User: The target is a DUF4219 domain-containing protein from the Culex pipiens complex, possibly just one domain of it: MADPKTGITRLNEANWSTWKLRMEALLDTEELWDVIEEEVPAAEQQDAVWTRKDRKARGHLIVALEDSQLRHIKGKVHARDIFGALKAHHEQAMRSVRVSLLKKMRGDGNPIPTKAN
The starting minibinder is: SREERLAALDRRFDEVIAEVSRRARDRYLELRRATGDPALVTLEIRRILRREIRREFERLASSPEERAHVFRYMRSREMYDAIDRIVAELEAQ

This is the structural model for those sequences.
């Protein structure tokens, strides 16, 4: 369960970058970030300490989602997989928006020639 | 021997931490120039440190036992403490 004092607005389609920053900060401060960053241990290495941390991280993640986001994590069990699914969705959507914007700017769907950075 | 290999790995931990700390100064300054948000800088540098330390430790571990040792360290409070010390030094300048 997310700490209500964290100030984390629930995730929606508009706030990925801010939500990600605050969620990562929360998990790191709680000494839970390794559950996200490191590979999920094999079953025989999932001791009580790791399991409790994974459960806490999952709780923080899920409570911080608007209901519309729950479909992206369907079937994901561990916190790393939940975070990864959200990341994949939101970062792919950001790339797709940029491509569509470039097409609209030219009016013909071709990429705008880039002379800059 | 097993114990000798693990002791050698432990001795290399301090060297890795020192090396990563030295490299972190330039990365930290770059992040500060790129963003005006100190909280963002701190979060990003902590992520970079963890990844760099893991990479160096994994390069050092050559046996299943040594890899298991690194695996446990990367998930430990000691890892968070090491990163905390580096960040404190960077922020104190």
């Amino acid at each position: 369960m997310a700490d209500p004092k964290t100030g984390i607005t629930r995730l929606n389609e508009a706030n990925w970058s801010t939500w990600k920053l605050r969620m990562e900060a929360l998990l790191d401060t709680e000494e839970l970030w390794d559950v996200i960053e490191e590979e999920v241990p094999a079953a025989e290495q999932q001791d009580a300490v790791w399991t409790r941390k994974d459960r806490k991280a999952r709780g923080h993640l899920i409570v911080a989602l608007e209901d519309s986001q729950l479909r992206h994590i369907k079937g994901k069990v561990h916190a790393r997989d939940i975070f990864g699914a959200l990341k994949a969705h939101h970062e792919q959507a950001m790339r797709s928006v940029r491509v569509s914007l470039l097409k609209k700017m030219r009016g013909d769907g071709n990429p705008i020639p880039t002379k800059a950075n | 021997s097993r114990e000798e290999r693990l002791a050698a790995l432990d001795r290399r931990f301090d060297e890795v931490i020192a090396e990563v700390s030295r490299r972190a100064r330039d990365r930290y300054l770059e992040l500060r120039r790129a963003t005006g948000d100190p909280a963002l800088v701190t979060l990003e540098i902590r992520r970079i440190l963890r990844r760099e330390i893991r990479r160096e430790f994994e390069r050092l571990a050559s046996s299943p036992e040594e890899r298991a040792h690194v695996f446990r360290y990367m998930r430990s409070r000691e890892m968070y403490d090491a990163i905390d010390r580096i960040v404190a030094e960077l922020e104190a300048q």
What is the site like?

Advisor: It is mostly helical and strongly acidic. The binder's arginines face target Glu24, Asp28, Glu31, Glu37 and Glu38, while its Tyr80 lies against target Glu31 and Asp34. All structures and outcomes here come from a computational model, so they are plausible predictions that remain unverified.

User: Call the best design at each point the parent. What affinity change is expected from the binder replacements p.Leu43Val and p.Tyr80Ser together?

Advisor: A large predicted decrease, with no reliable pose. In the parent, Leu43 rests on target Leu21 and Glu24. Tyr80 hydrogen-bonds to target Asp34 and to the backbone of Trp33 and Asp34. Both new side chains are shorter and probably cannot reach as far.

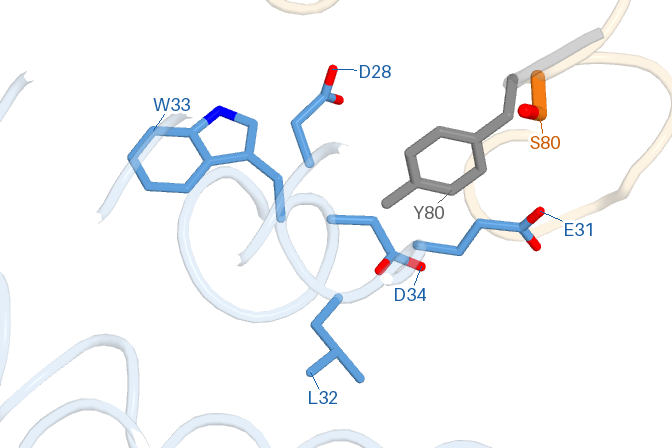
Position 80 with p.Tyr80Ser near target Glu31, Trp33 and Asp34, with the old side chain gray, the new one orange and target residues blue. These views use one predicted model apiece and draw its polar contacts as dashes; only those that persist from model to model count as bonds in the text.

User: Is the p.Arg46Tyr, p.Arg75Lys variant predicted to bind more tightly than the parent?

Advisor: No, far less tightly, and the model cannot place it confidently. Tyrosine lacks the charge for Arg46's salt bridge to target Asp28. Lysine stays positive but lacks the broad, flat tip of Arg75, which lies against target Asp34 and Glu38. Either loss could matter.

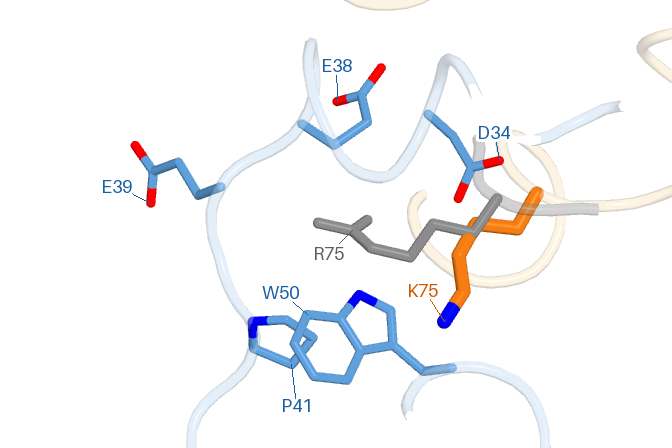
The p.Arg75Lys replacement, overlaid on the parent's pose, near target Asp34, Glu38 and Glu39.

User: Categorise p.Arg51Lys with p.Met74Tyr and p.Tyr80Val: enhancing, reducing or neutral?

Advisor: Strongly affinity-reducing in the model, with no trustworthy pose. Binder Arg51 only grazes target Glu37, and Met74 rests on target Glu38. Valine cannot make Tyr80's side-chain hydrogen bonds, a plausible cause, though the replacements are not separated.

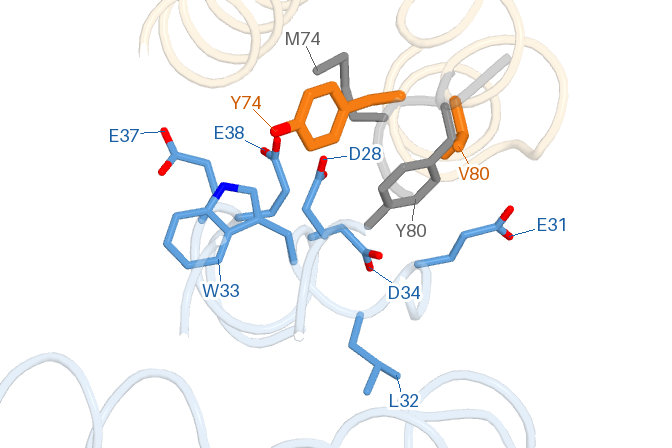
The p.Tyr80Val and p.Met74Tyr replacements, overlaid on the parent's pose, near target Glu31, Asp34 and Glu38.

User: Evaluate the effect of p.Arg46Lys with p.Arg47Ile on affinity.

Advisor: Predicted affinity increases, and this becomes the parent. Binder Lys46 keeps the salt bridge to target Asp28. Arg47 pairs with target Glu24 but also sits near the positive Lys20; isoleucine gives up both and lightly touches Glu24 and Trp33. Relief of that repulsion may outweigh the lost bridge. Binder Arg51 also settles against target Glu37.

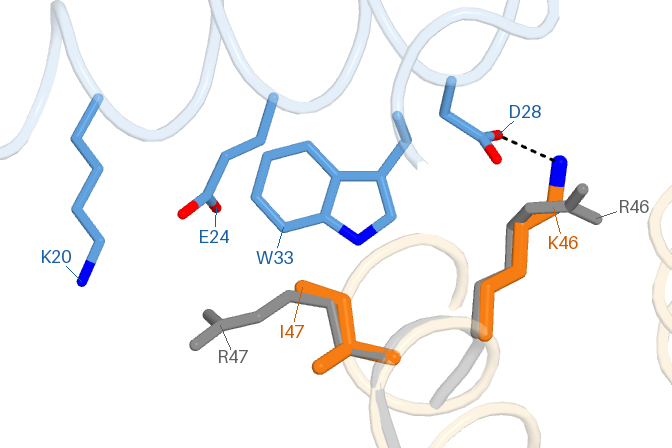
The p.Arg47Ile and p.Arg46Lys replacements near target Lys20, Glu24, Asp28 and Trp33.

User: Claim: the variant with p.Glu3Ala, p.Leu40Val, p.Ile47Leu and p.Phe71Gly is a better binder. Agree or disagree?

Advisor: Agree, it is predicted to bind better, and all four carry forward. Binder Leu47 sits more fully against target Glu24 and Trp33, perhaps because its branching fits better. Val40 still touches target Leu21, and position 3 has no steady contact. Gly71 loses phenylalanine's contact with target Pro41, while binder Arg75 gains target Trp50 and a salt bridge to Glu38, a partner that binder Arg50 and Arg54 lose. No single replacement can take the credit.

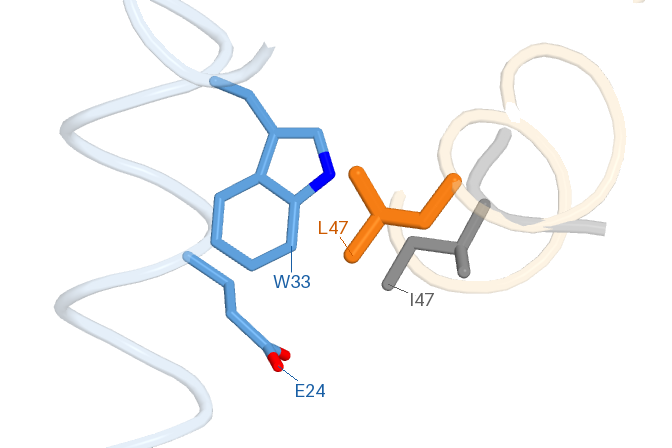
The p.Ile47Leu replacement beside target Glu24 and Trp33.

User: Any binding penalty from p.Leu47Met, p.Arg51Tyr, p.Arg54Tyr and p.Tyr80Arg?

Advisor: Yes, a large predicted penalty, and the pose becomes uncertain. The tyrosines remove two positive charges beside target Glu37, including Arg54's salt bridge. Arginine at 80 suits the surface's charge but probably cannot reproduce the ring's fit. Leu47's snug contact changes too.

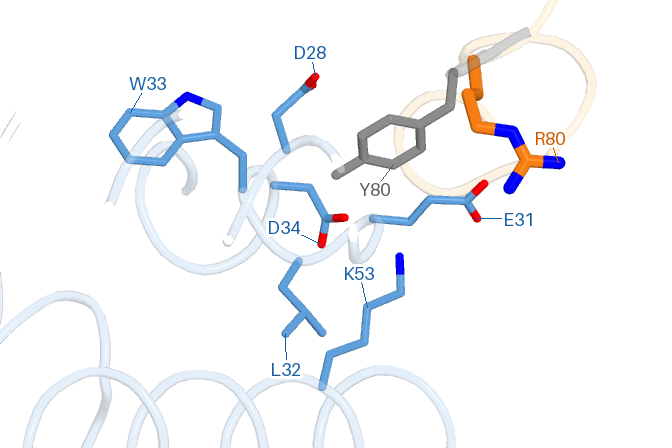
The p.Tyr80Arg replacement, overlaid on the parent's pose, near target Glu31, Trp33 and Asp34.

User: What affinity change is expected from p.Lys46Met, p.Leu47Phe, p.Arg50Phe and p.Arg51Gln?

Advisor: A steep predicted decrease, without a dependable pose. Three positive charges go: binder Lys46, which pairs with target Asp28, and Arg50 and Arg51, near target Asp34 and Glu37. That likely weakens attraction to the acidic surface, and it obscures whatever phenylalanine does beside target Trp33.

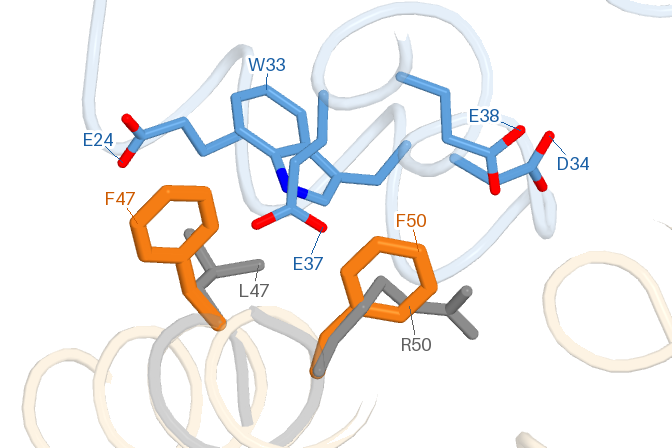
The p.Leu47Phe and p.Arg50Phe replacements, overlaid on the parent's pose, near target Glu24, Trp33 and Asp34.

User: Does the model have p.Ser1Gly, p.Arg23Ser, p.Glu52Ala and p.Leu90Tyr binding more tightly than the parent?

Advisor: No, much less tightly. None of these positions touches the target steadily, before or after. Elsewhere, binder Arg75 loses its bridge to target Glu38, binder Glu58 approaches that same acid, and Arg54 packs less against target Glu37. The contacts do not explain how these replacements cause that.

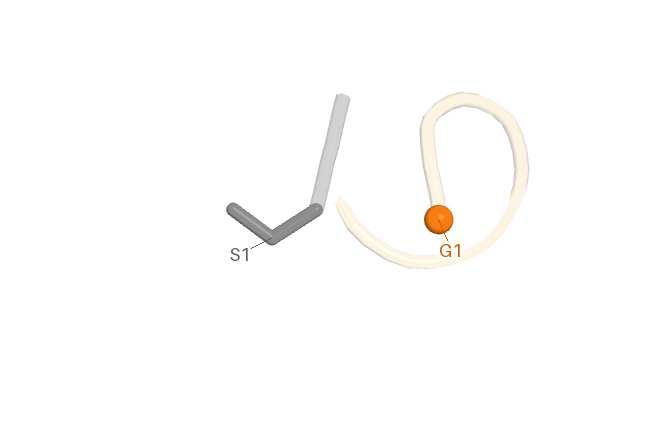
The p.Ser1Gly replacement, with no target residue close enough to draw.

User: How would you categorise p.Arg50Asn with p.Met74Ser and p.Arg75Asn?

Advisor: As sharply affinity-reducing by prediction, with no settled pose. Binder Arg50 and Met74 make only glancing contacts in the parent, but Arg75 lies on target Asp34 and Trp50 and pairs with Glu38. Short, neutral asparagine probably cannot do that job.

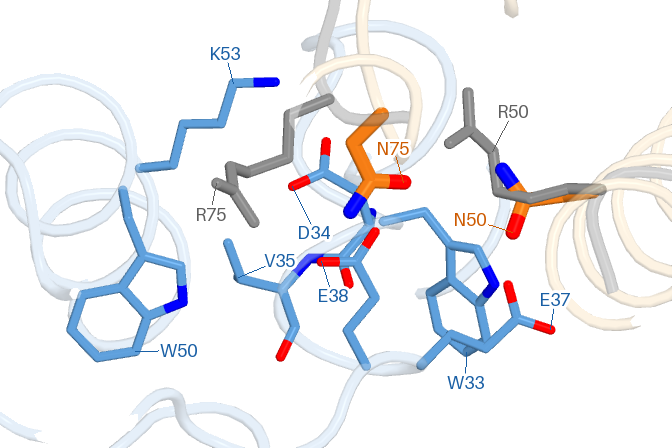
The p.Arg75Asn and p.Arg50Asn replacements, overlaid on the parent's pose, near target Asp34, Glu38 and Trp50.

User: Evaluate p.Pro38Asp with p.Leu90Tyr.

Advisor: No discernible effect on predicted affinity, so the parent stays. Neither binder position contacts the target steadily in either form. This suggests that p.Leu90Tyr alone is not behind the loss in the other variant carrying it.

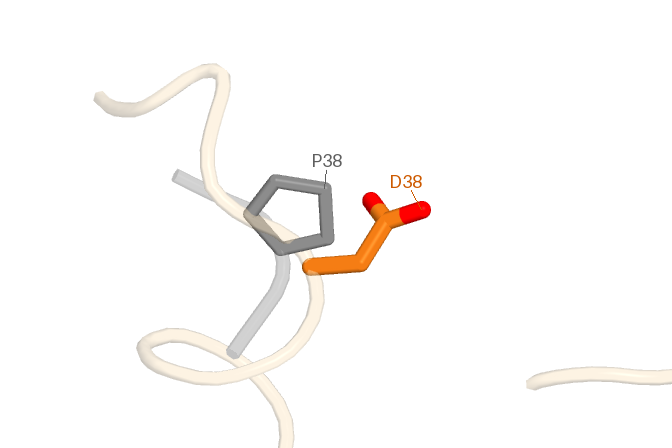
The p.Pro38Asp replacement, with no target residue near enough to show.

User: Claim: p.Leu47Gly with p.Arg75Lys makes a better binder. Agree?

Advisor: Disagree; it is predicted to bind far worse. Glycine gives up Leu47's contacts with target Glu24 and Trp33, and may loosen the helix. Binder Lys75 keeps target Asp34 but loses Trp50, the Glu38 bridge and the backbone hydrogen bond to Lys53. Charge alone seems insufficient there.

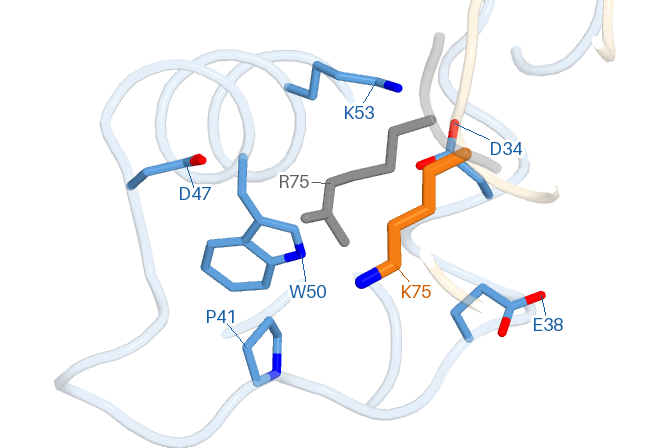
The p.Arg75Lys replacement near target Asp34, Glu38, Trp50 and Lys53.

User: Any penalty from p.Leu47Ile, p.Arg54Ile, p.Gly71Phe and p.Arg75His?

Advisor: Yes, a heavy one in the model, despite some new contacts. Binder Phe71 lies on target Pro41 and Trp50, and His75 hydrogen-bonds to target Asp34. But Ile47 only brushes its neighbours, and the salt bridges from binder 54 to target Glu37 and from 75 to Glu38 both vanish. Added packing apparently does not compensate.

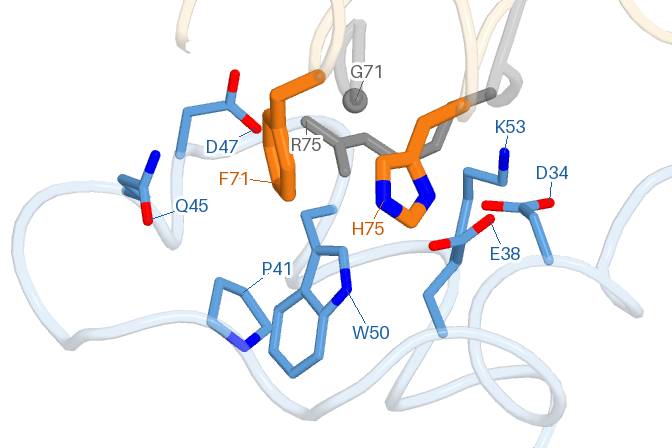
The p.Arg75His and p.Gly71Phe replacements near target Asp34, Glu38, Pro41 and Trp50.

User: What change is expected from p.Leu43Asn, p.Arg75Glu, p.Arg77Phe and p.Tyr80Phe?

Advisor: A large decrease in predicted affinity, with no credible pose. Binder Glu75 would put negative charge beside target Glu38, Phe77 cannot form Arg77's bridge to target Glu31, and Phe80 lacks tyrosine's hydrogen-bonding hydroxyl. Polar Asn43 also displaces a well-packed leucine. Any of these could contribute.

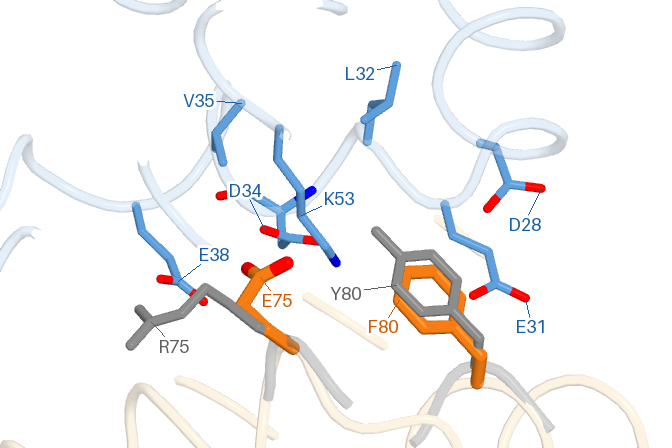
The p.Tyr80Phe and p.Arg75Glu replacements, overlaid on the parent's pose, near target Glu31, Asp34 and Glu38.

User: Is the variant with p.Leu43Ile, p.Lys46Asp, p.Leu47Phe and p.Arg54Gln predicted to bind more tightly?

Advisor: No, far less tightly, and its placement is unclear. Binder Asp46 would face target Asp28, likely turning attraction into repulsion, and Gln54 cannot form the salt bridge to target Glu37. These could mask any effect of reshaping the two leucines beside target Glu24.

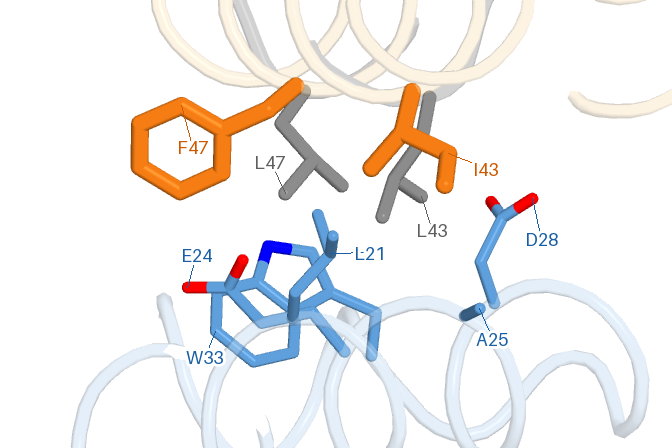
The p.Leu43Ile and p.Leu47Phe replacements, overlaid on the parent's pose, near target Leu21, Glu24 and Trp33.

User: Categorise p.Arg51Gln with p.Arg54Lys.

Advisor: Affinity-reducing, the model predicts. Binder Gln51 hydrogen-bonds to target Glu37, but Lys54 drops arginine's salt bridge to it and merely rests on Glu38. Binder Arg75 also loses its bridge to target Glu38, and binder Glu58 moves near that acid. One hydrogen bond seems a poor exchange.

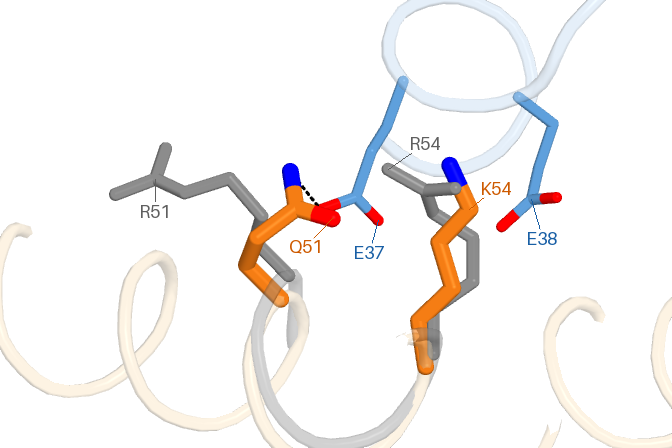
The p.Arg54Lys and p.Arg51Gln replacements near target Glu37 and Glu38.

User: Evaluate p.Lys46Arg with p.Leu47Phe and p.Glu58Arg.

Advisor: Predicted affinity increases, making this the parent. Binder Arg46 keeps the bridge to target Asp28, and Phe47 covers that residue as well as Glu24 and Trp33. Arg58 only skims target Glu39, but reverses a negative charge near an acidic loop. Binder Arg50 gains a bridge to target Glu38 as Arg75 loses its own. The credit cannot be divided, but the earlier Phe47 variants probably suffer from their other replacements, since both lose the positive charge at 46.

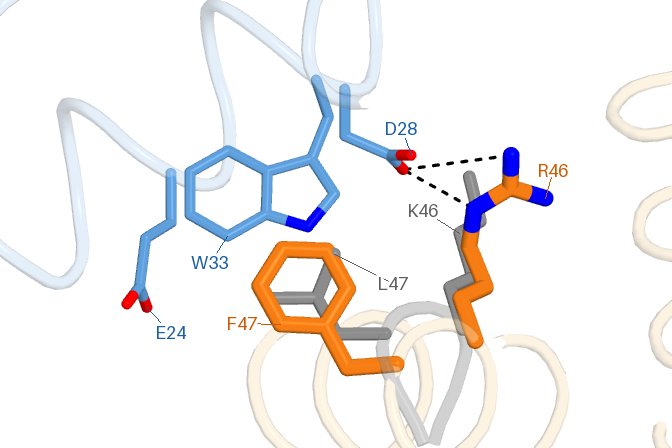
The p.Leu47Phe and p.Lys46Arg replacements near target Glu24, Asp28 and Trp33.

User: Claim: p.Glu30Ser, p.Leu43Tyr and p.Arg54Gln make a better binder. Agree?

Advisor: Disagree; it is predicted to bind much worse, and no firm pose emerges. Binder Glu30 has no steady contact, but Leu43 fits against target Glu24, Ala25 and Asp28, where tyrosine may be too bulky. Glutamine also forfeits Arg54's bridges to target Glu37 and Glu38.

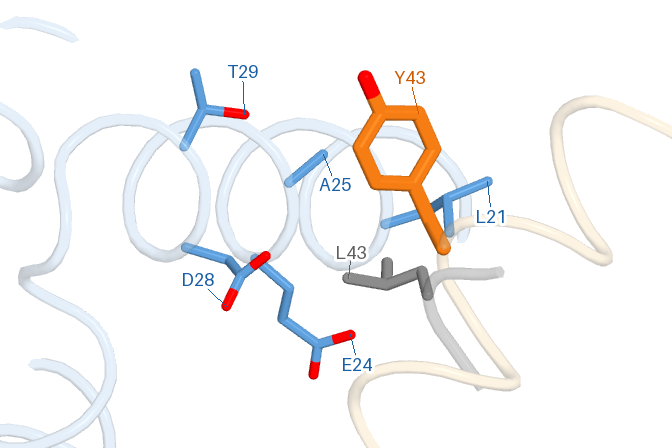
The p.Leu43Tyr replacement, overlaid on the parent's pose, near target Glu24, Ala25 and Asp28.

User: Which design is best overall?

Advisor: The current parent, which has a confidently modelled interface and is predicted to bind far better than the start. Its net changes are p.Glu3Ala, p.Leu40Val, p.Arg47Phe, p.Glu58Arg and p.Phe71Gly.
Its sequence is: SRAERLAALDRRFDEVIAEVSRRARDRYLELRRATGDPAVVTLEIRFILRREIRREFRRLASSPEERAHVGRYMRSREMYDAIDRIVAELEAQ

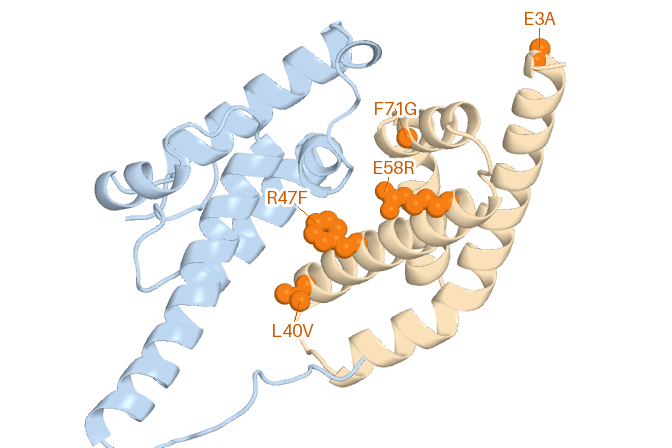
The whole final complex, with the target pale blue, the binder pale orange and side chains that differ from the start as orange spheres.

User: What does this target want from a binder?

Advisor: The predictions favor long, positive side chains around a small hydrophobic patch. That means arginine or lysine at binder 46 for target Asp28, arginines at 50 and 54 for target Glu37 and Glu38, and Arg77 for target Glu31. The patch is binder Leu43 against target Ala25, with leucine or phenylalanine at 47 against target Glu24 and Trp33.

They also favor keeping binder Arg75 against target Glu38, and Tyr80 with its hydrogen bonds to target Trp33 and Asp34. Every variant altering binder 43, 54, 75 or 80 fares worse, though always with other replacements alongside. They disfavor acids facing the target's acids, positive charge near target Lys20, and trading salt bridges for extra packing.